# Designing a minibinder around a tyrosine on a phage Holliday junction resolvase

A tyrosine sits on a short strand of a phage Holliday junction resolvase, with a histidine two residues before it and a helix just beyond. This patch is the site for a 64-residue minibinder. The structures and changes in binding described here all come from computation, and none has been measured.

Target sequence: MKKRIEIFYLENDKNLGNPKGSSRPRFSGGGHTYMPAPYVKHKKFVAEQLPDLMIDKPIRLTIEFYFKPSKSWPKHKKESHIGQPHSIKPDIDNLLKTILDAGNNKLWTDDVLISEIRTFKKWDSVARTVLIIEELNNDEQDV

Starting binder: GEIPVEIDNVSDEAEARRISEQVIRETEDEGYIVSNPRVEPARRLGPNSYAYALKFDMEPEDEQ

Predicted complex (target, then binder):
């Protein structure tokens, strides 16, 4: 099985306008933990756009992150960045973590099933995240 | 929409409310308006250990 999924973001929203990296858990005195609210909101927003696939087989995952330039940028700066590598924060490993967390118990039963990942981040005129999900079988694993 | 921030490893509601005030402050410091906050029990994690949910609405403040 091979599936292509697109996650779209909102215009001019600092938290829901572009792909977002995962936050580290926060701690208070006494050992209490929680995730920051903006991250919880963003992850929920992403997860609500995902189909219930519940894949329980090994997965090859491709993730394409597309960032829209800041509204405050001059037009020529925005245009010169379209199609170019995105080389600022958030870090790509944090971006991956958001998708893996949002996909748990939705796209796959557990992200331990993901054995191959290919990913990039780029500037584009439309902010989105594209997932390409492919189930692996035993014959492909022997190659 | 409604945001459920889960607060783990608390012993009672009073502790969950104290930590919830910190979560709200941090969220407001990041430039959001928080409204309708409430703290609800979620589940028991173990002896004298519970999870509570802080539920609230959040919207960005004016960007200008």
């Amino acid at each position: 099985m091979k599936k292509r999924i697109e996650i779209f973001y909102l215009e001019n929203d600092k938290n829901l306008g572009n792909p977002k990296g995962s936050s580290r858990p926060r701690f208070s005195g006494g050992g209490h933990t929680y995730m920051p609210a903006p991250y919880v909101k963003h992850k929920k927003f992403v997860a609500e756009q995902l189909p219930d696939l519940m894949i329980d087989k090994p997965i090859r995952l491709t993730i394409e992150f597309y960032f829209k330039p800041s509204k405050s940028w001059p037009k020529h700066k925005k245009e010169s960045h379209i199609g170019q590598p995105h080389s600022i924060k958030p870090d790509i490993d944090n971006l991956l973590k958001t998708i893996l967390d949002a996909g748990n118990n939705k796209l796959w039963t557990d992200d331990v099933l993901i054995s191959e990942i290919r990913t990039f981040k780029k500037w584009d005129s439309v902010a989105r995240t594209v997932l390409i999900i492919e189930e692996l079988n035993n014959d492909e694993q022997d190659v | 929409g409604e945001i459920p921030v889960e607060i783990d490893n608390v012993s009672d509601e009073a502790e969950a409310r104290r930590i919830s005030e910190q979560v709200i402050r941090e969220t407001e410091d990041e430039g959001y308006i928080v409204s309708n906050p409430r703290v609800e029990p979620a589940r028991r994690l173990g002896p004298n250990s519970y999870a509570y949910a802080l539920k609230f609405d959040m919207e960005p403040e004016d960007e200008q």

In the starting model, the binder's first strand pairs with the target's backbone at Thr33, while its helix lies across the target's His32 and that tyrosine, Tyr34. Binder strand residues also cover Ala37, Pro38, Val40 and Lys41 on the target's helix. Each mutant is made from the best design so far and compared with it.

## Asp8→Ser/Glu15→Ala/Glu26→Met

What would you anticipate from these three edits? A large decline in predicted binding, with no reliable placement on the target.

The binder's Asp8 makes the backbone pairing with Thr33. On the binder's helix, Glu15 hydrogen bonds to the target's His32, and Glu26 engages Tyr34 and forms a salt bridge with Arg26. Alanine and methionine cannot reproduce those polar contacts, a plausible cost, though no edit is isolated.

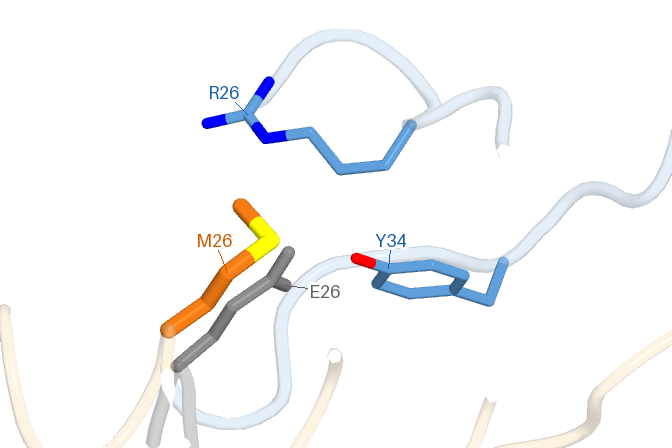
Glu26→Met beside the target's Arg26 and Tyr34, with the old side chain gray, the new one orange and target residues blue. Only one of the repeated predictions is pictured each time, with dashes for its possible hydrogen bonds; the discussion ignores those that don't recur across predictions.

## Glu30→Asn

Does Glu30→Asn leave affinity intact? No, predicted affinity drops sharply, and the docking becomes uncertain.

Glu30, on the binder's helix, forms a salt bridge with the target's Arg26 and a backbone hydrogen bond to Lys14. Asparagine is shorter and neutral, so the loss suggests that reach, negative charge or both matter here.

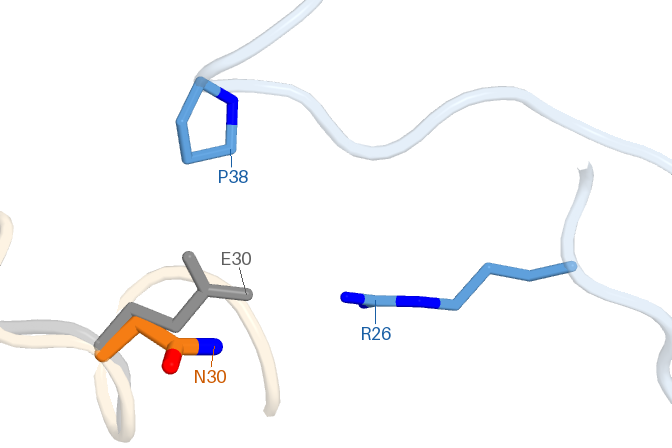
Glu30→Asn, laid onto the earlier pose, near the target's Arg26 and Pro38.

## Val23→Phe/Met58→Leu

Would ordering this pair give me a better binder? No, it is predicted to be far worse, with no dependable pose.

The binder's helix rests Val23 against the target's Tyr34, while Met58, on its fourth strand, lies across Ala37, Pro38 and Lys41. Phenylalanine may crowd the tyrosine, or branched leucine may fit less well than flexible methionine.

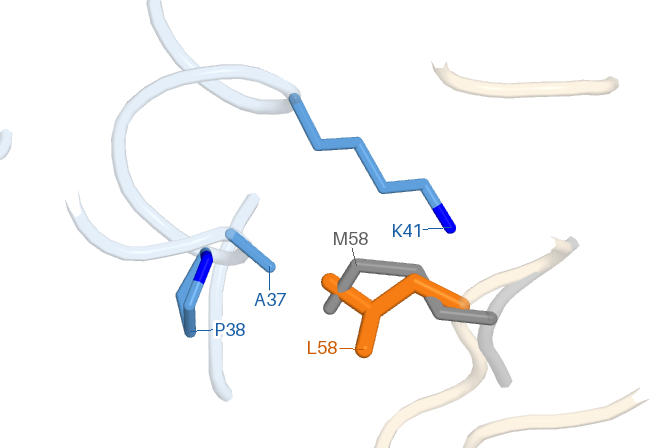
Met58→Leu beside the target's Ala37, Pro38 and Lys41.

## Ile3→Val/Glu63→Gln

Do these edits reduce binding? No, they increase predicted binding, and this mutant becomes the best design so far.

Valine, on the binder's first strand, touches the target's Val40 and Lys41 just as isoleucine does. Position 63, in the binder's tail, has no lasting contact either way. A smaller side chain may fit more comfortably, or shedding a charge may help, but the contacts don't tell us which.

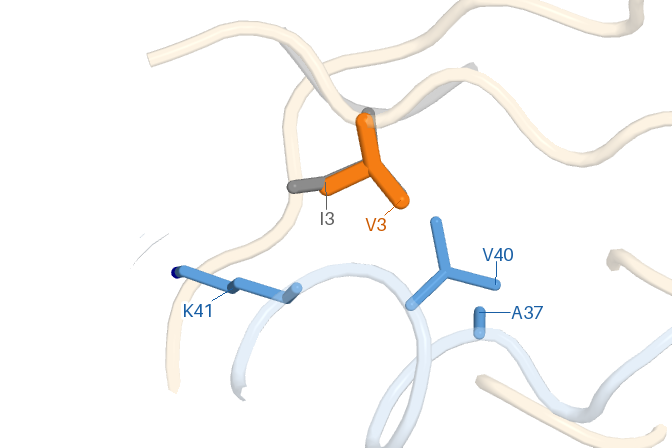
Ile3→Val beside the target's Ala37, Val40 and Lys41.

## Val3→Ile/Glu26→Lys

What is the predicted effect of this pair? Negative.

The restored isoleucine still meets the target's Val40 and Lys41. Lys26, however, gives up glutamate's salt bridge to the target's Arg26 and its hydrogen bond to Tyr34. The binder's Ile19 and Gln22 also lose their contacts with that tyrosine. A positive charge facing arginine is a likely liability, although the return to isoleucine may contribute.

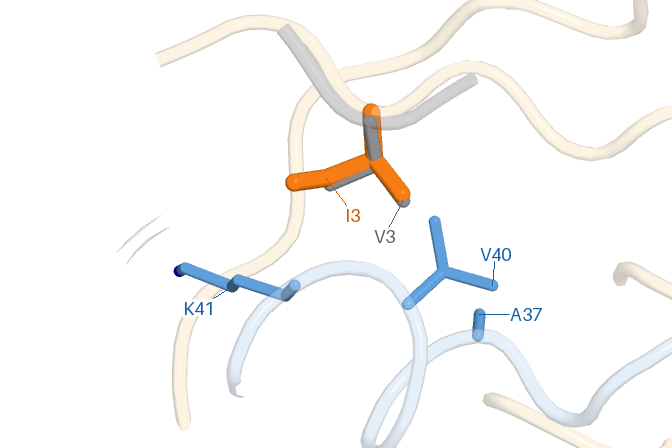
Val3→Ile beside the target's Ala37, Val40 and Lys41.

## Val3→Thr/Gly31→Asp

If you tried these together, what would you expect? A steep decline in computed binding.

Thr3 keeps valine's contacts with the target's Val40 and Lys41, and binder loop position 31 only grazes Lys14 before and after, so the contacts offer no explanation. Threonine puts a hydroxyl against a greasy surface, and the loop may need glycine's flexibility.

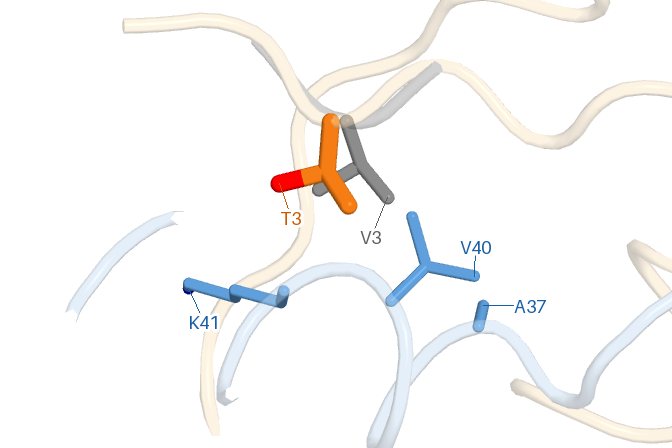
Val3→Thr near the target's Ala37, Val40 and Lys41.

## Glu15→Ala/Tyr32→Lys/Phe56→Leu

Does affinity survive these three edits? No, it is predicted to fall a long way, and no convincing complex emerges.

Besides removing Glu15's hydrogen bond to the target's His32, the mutant replaces two aromatic rings on the binder's strands. Tyr32 rests on the target's Lys14 and Pro38, and Phe56 on Ala37. Lost packing could be responsible, as could placing a lysine beside Lys14.

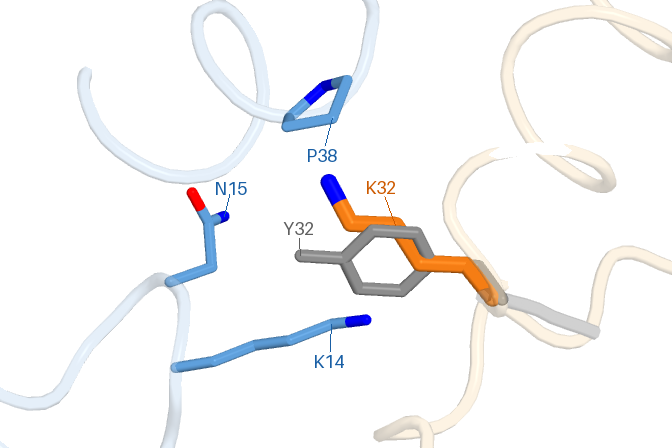
Tyr32→Lys, laid onto the earlier pose, near the target's Lys14, Asn15 and Pro38.

## Glu2→Ser/Glu15→Lys/Val23→Leu

Is this a better binder to order? No, the prediction is much worse, and its position on the target is unresolved.

The binder's Glu2 makes a backbone hydrogen bond to the target's Lys44, which serine could in principle keep. Lys15 reverses the charge beside His32, and Leu23 adds bulk against Tyr34. Any of the three may contribute.

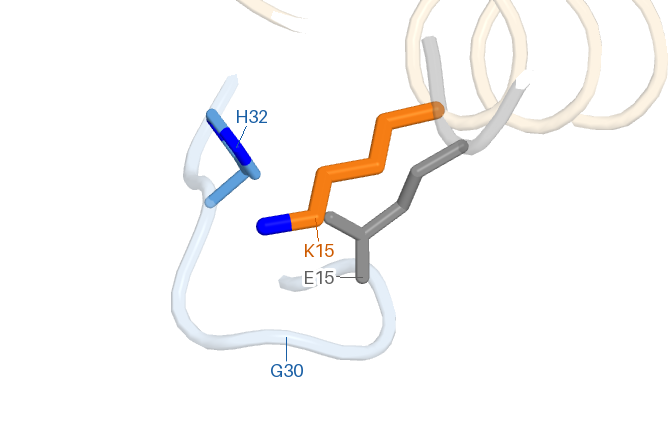
Glu15→Lys near the target's Gly30 and His32.

## Glu6→Lys/Val10→Thr/Phe56→Ala

Does this combination reduce binding? Yes, predicted binding falls heavily, leaving no trustworthy pose.

On the binder's first strand, Glu6 only brushes the target's Thr33, Tyr34 and Met35, while Val10 leans on His32. Threonine makes that second position more polar, and Ala56 lacks the ring that covers the target's Ala37. Weaker nonpolar packing is a reasonable guess.

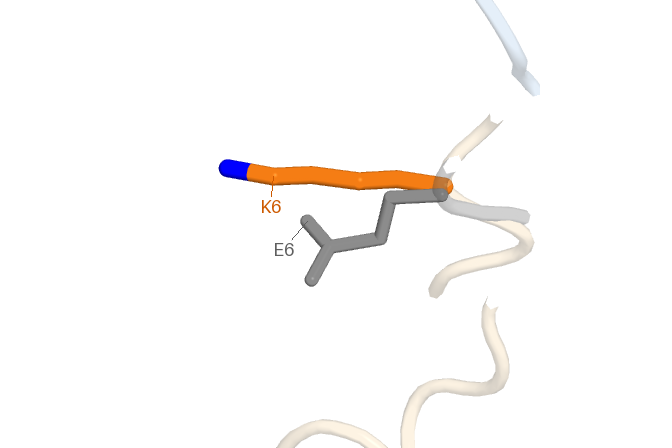
Glu6→Lys, laid onto the earlier pose, with no target residue close enough to draw.

## Glu2→Asp/Pro4→Tyr

How do these edits affect modelled binding? Negatively.

Asp2 keeps the backbone hydrogen bond to the target's Lys44, but Tyr4 hardly reaches Val40, against which proline sits. Farther along this binder strand, Asp8 trades its pairing with the target's Thr33 for a backbone hydrogen bond to His32, hinting that the strand has shifted.

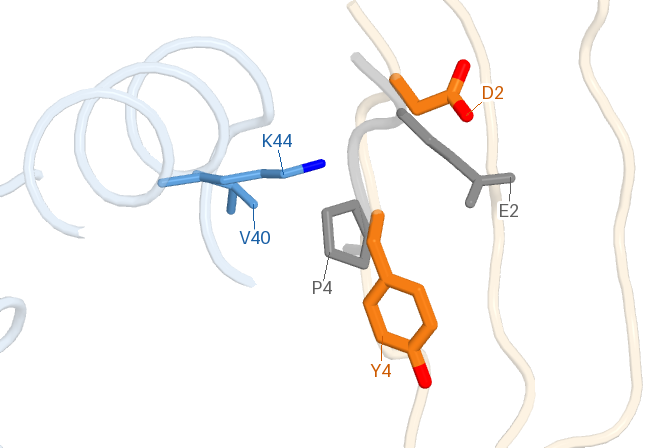
Glu2→Asp and Pro4→Tyr beside the target's Val40 and Lys44.

## Asp8→Leu

What would you anticipate from Asp8→Leu? An improvement in predicted binding, and the edit is carried forward.

Both residues make the same backbone hydrogen bond with the target's Thr33, so no new contact explains the gain. Leucine generally suits a strand better than aspartate, and may steady the binder's edge where it pairs with the target.

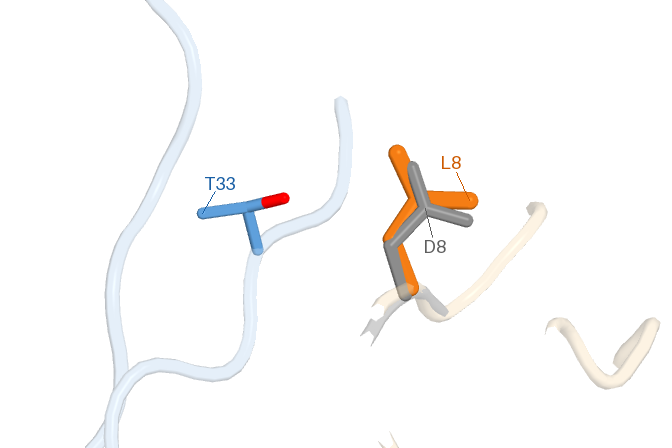
Asp8→Leu beside the target's Thr33.

## Val5→Ile

Does Val5→Ile leave affinity intact? Yes, predicted affinity is about the same, so the design keeps valine.

Val5, on the binder's first strand, nestles among the target's Tyr34, Ala37 and Val40. Isoleucine loses the tyrosine contact but holds the others. Both are branched, nonpolar and good in strands, which probably explains the tolerance.

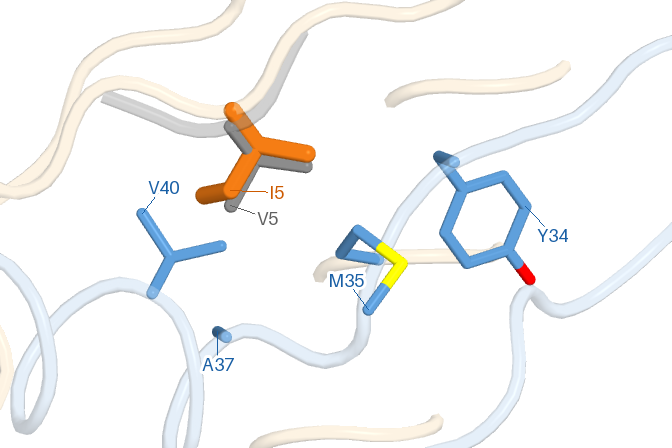
Val5→Ile among the target's Tyr34, Met35, Ala37 and Val40.

## Pro4→Gln/Met58→Val

Would ordering this mutant get me a better binder? No, it is expected to be far worse.

Val58 keeps methionine's contacts with the target's Lys41 but no longer reaches Ala37 or Pro38. Gln4 loses proline's contact with Lys44 and merely skims Val40, from which the binder's Val3 also pulls away. Thinner coverage of the target's helix is the likely cost, and both edits may share in it.

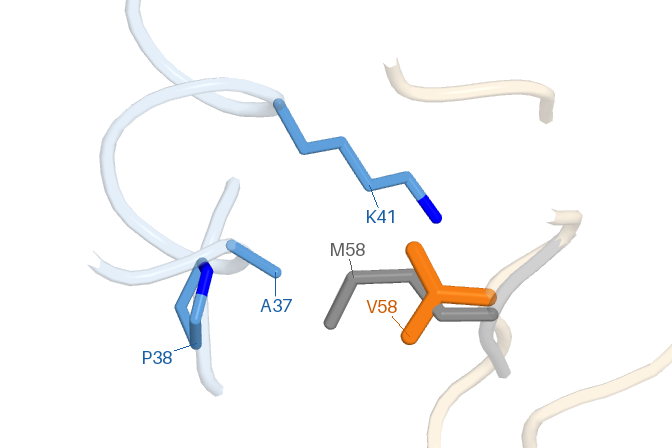
Met58→Val beside the target's Ala37, Pro38 and Lys41.

## Glu6→Val/Met58→Tyr

Do these edits weaken binding? Yes, greatly in the prediction, which finds no secure docking.

The binder's Glu6 has little contact to lose, whereas Met58 spans the target's Ala37, Pro38 and Lys41. A broad, rigid tyrosine may not fit where methionine bends into place, though valine at position 6 cannot be cleared.

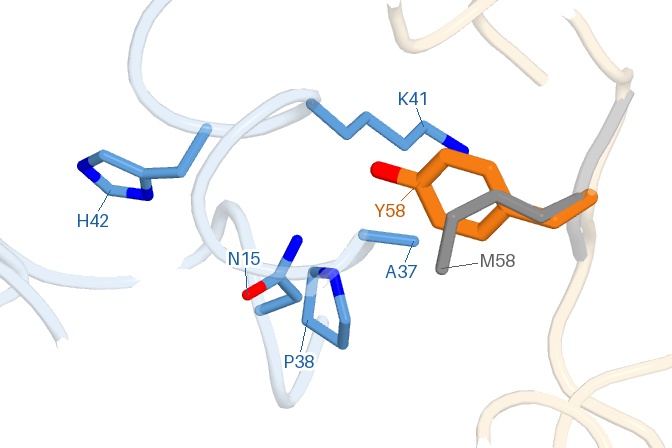
Met58→Tyr, laid onto the earlier pose, near the target's Ala37, Pro38 and Lys41.

## Phe56→Tyr

What does Phe56→Tyr do to predicted binding? The effect is strongly negative.

Phenylalanine, on the binder's fourth strand, presses against the target's Ala37. With tyrosine, the binder adopts a different pose and this position has no persistent target contact. The only addition is a hydroxyl, which suggests a snug, nonpolar spot.

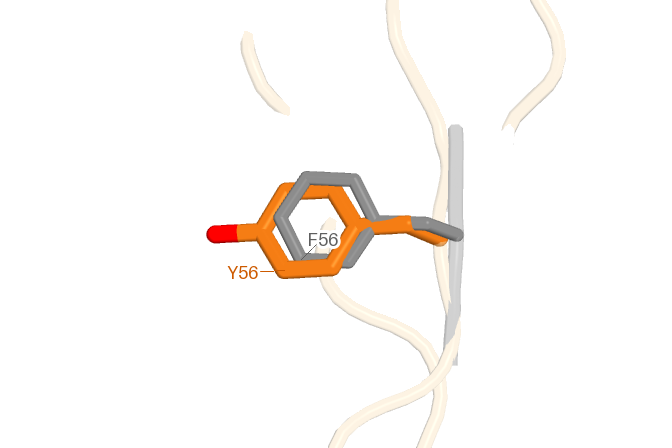
Phe56→Tyr, with the old binder laid onto the new pose and no target residue close enough to draw.

## Glu6→Gln/Glu15→Lys

What would you expect from this pair? A decline in predicted binding.

Gln6 stays at the fringe of the interface, like glutamate. Lys15 still lies against the target's His32 but loses the hydrogen bond. The binder's Glu26 also stops packing against Tyr34, while Val3 picks up Ala37. The missing histidine bond is a plausible cause, though both edits also make the binder less negative against a lysine-rich target.

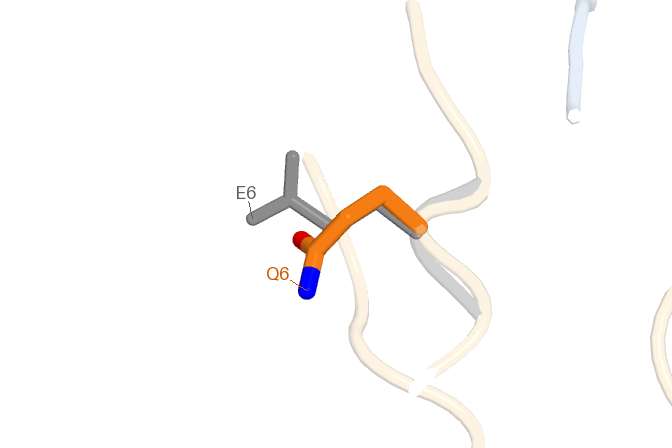
Glu6→Gln, with no target residue close enough to draw.

## Val23→Ala

Is affinity preserved with Val23→Ala? No, predicted affinity drops.

Alanine still touches the target's Tyr34 from the binder's helix, and Val3 gains a contact with Ala37, but a lone methyl probably covers the tyrosine less well. Since the mutants carrying phenylalanine or leucine here also lose ground, albeit with other edits, valine may be about the right size.

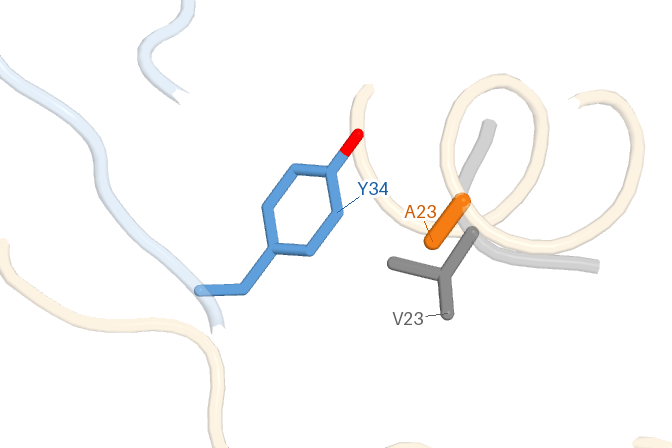
Val23→Ala beside the target's Tyr34.

## Gly1→Ser/Asn48→Gly/Leu54→Ala

Would ordering these edits give me a better binder? Yes, according to the prediction, and all three are kept.

Ser1, at the binder's tip, comes into light contact with the target's Lys41. Position 48 in a loop and position 54 on the fourth strand have no steady target contact before or after. The binder's Asn9 gains a hydrogen bond to the backbone of the target's Gly31, so the benefit may come from a subtle resettling that cannot be assigned to one edit.

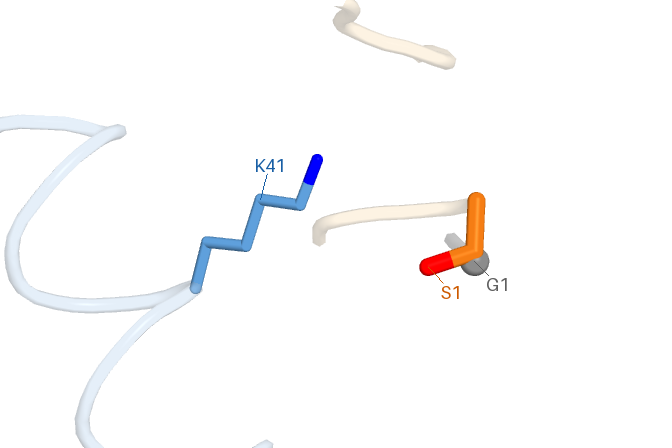
Gly1→Ser near the target's Lys41.

## Glu6→Val/Val10→Gly/Gly31→Gln

Does this trio reduce binding? Yes, the computed loss is large.

Gly10 has no side chain to lay on the target's His32, Val6 loses glutamate's faint contacts, and Gln31 stays marginal to Lys14. The binder's Glu2 loses its bond to Lys44 and approaches the like-charged Glu48, while Val3 leaves Val40 and Lys41. New contacts with the target's Phe27 and Asn15 apparently do not make up for a loosened first strand.

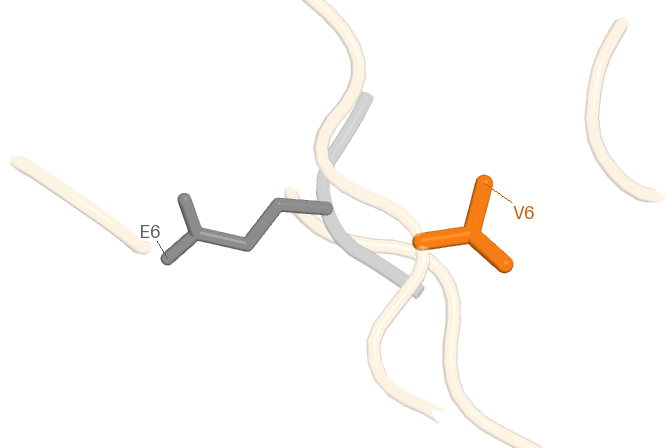
Glu6→Val, with the old binder laid onto the new pose and no target residue close enough to draw.

## What this target wants from a binder

The best design overall carries Gly1→Ser/Ile3→Val/Asp8→Leu/Asn48→Gly/Leu54→Ala/Glu63→Gln. It is predicted to bind far better than the start, with a confidently modelled interface.

Final binder: SEVPVEILNVSDEAEARRISEQVIRETEDEGYIVSNPRVEPARRLGPGSYAYAAKFDMEPEDQQ

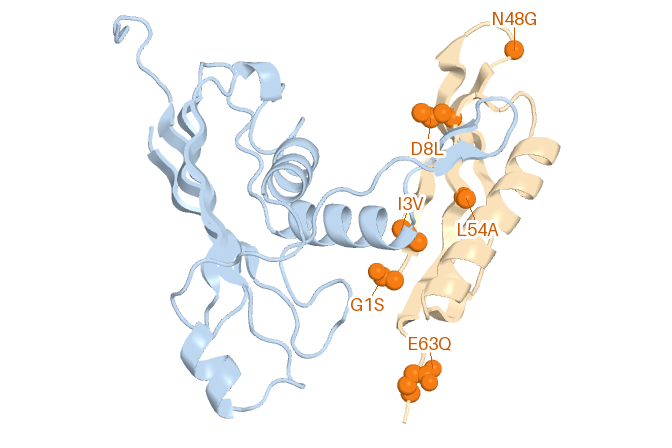
The final complex, with the target pale blue, the binder pale orange and side chains that differ from the start as orange spheres.

The predictions favor a binder strand paired with the target's Thr33, with leucine preferred to aspartate at position 8. Around the target's Tyr34, they favor nonpolar packing from Ile19 and Val23, plus hydrogen bonds from Gln22 and Glu26. The target's His32 is met by Val10, Ile19 and a hydrogen-bonding Glu15. Glutamate is also preferred to asparagine at binder position 30, near the target's Lys14 and Arg26, although its salt bridge is absent from the final model.

Against the target's helix, the favored side chains are closely fitted and largely nonpolar: valine at binder position 3, valine or isoleucine at 5, and Tyr32, Phe56 and Met58.

The clearest things to avoid, each tested alone, are alanine at 23, asparagine at 30 and tyrosine at 56. The predictions also lean against lysine at 15 or 26 and against replacing Pro4, Val10, Gly31 or Met58, though that evidence comes only from combined edits.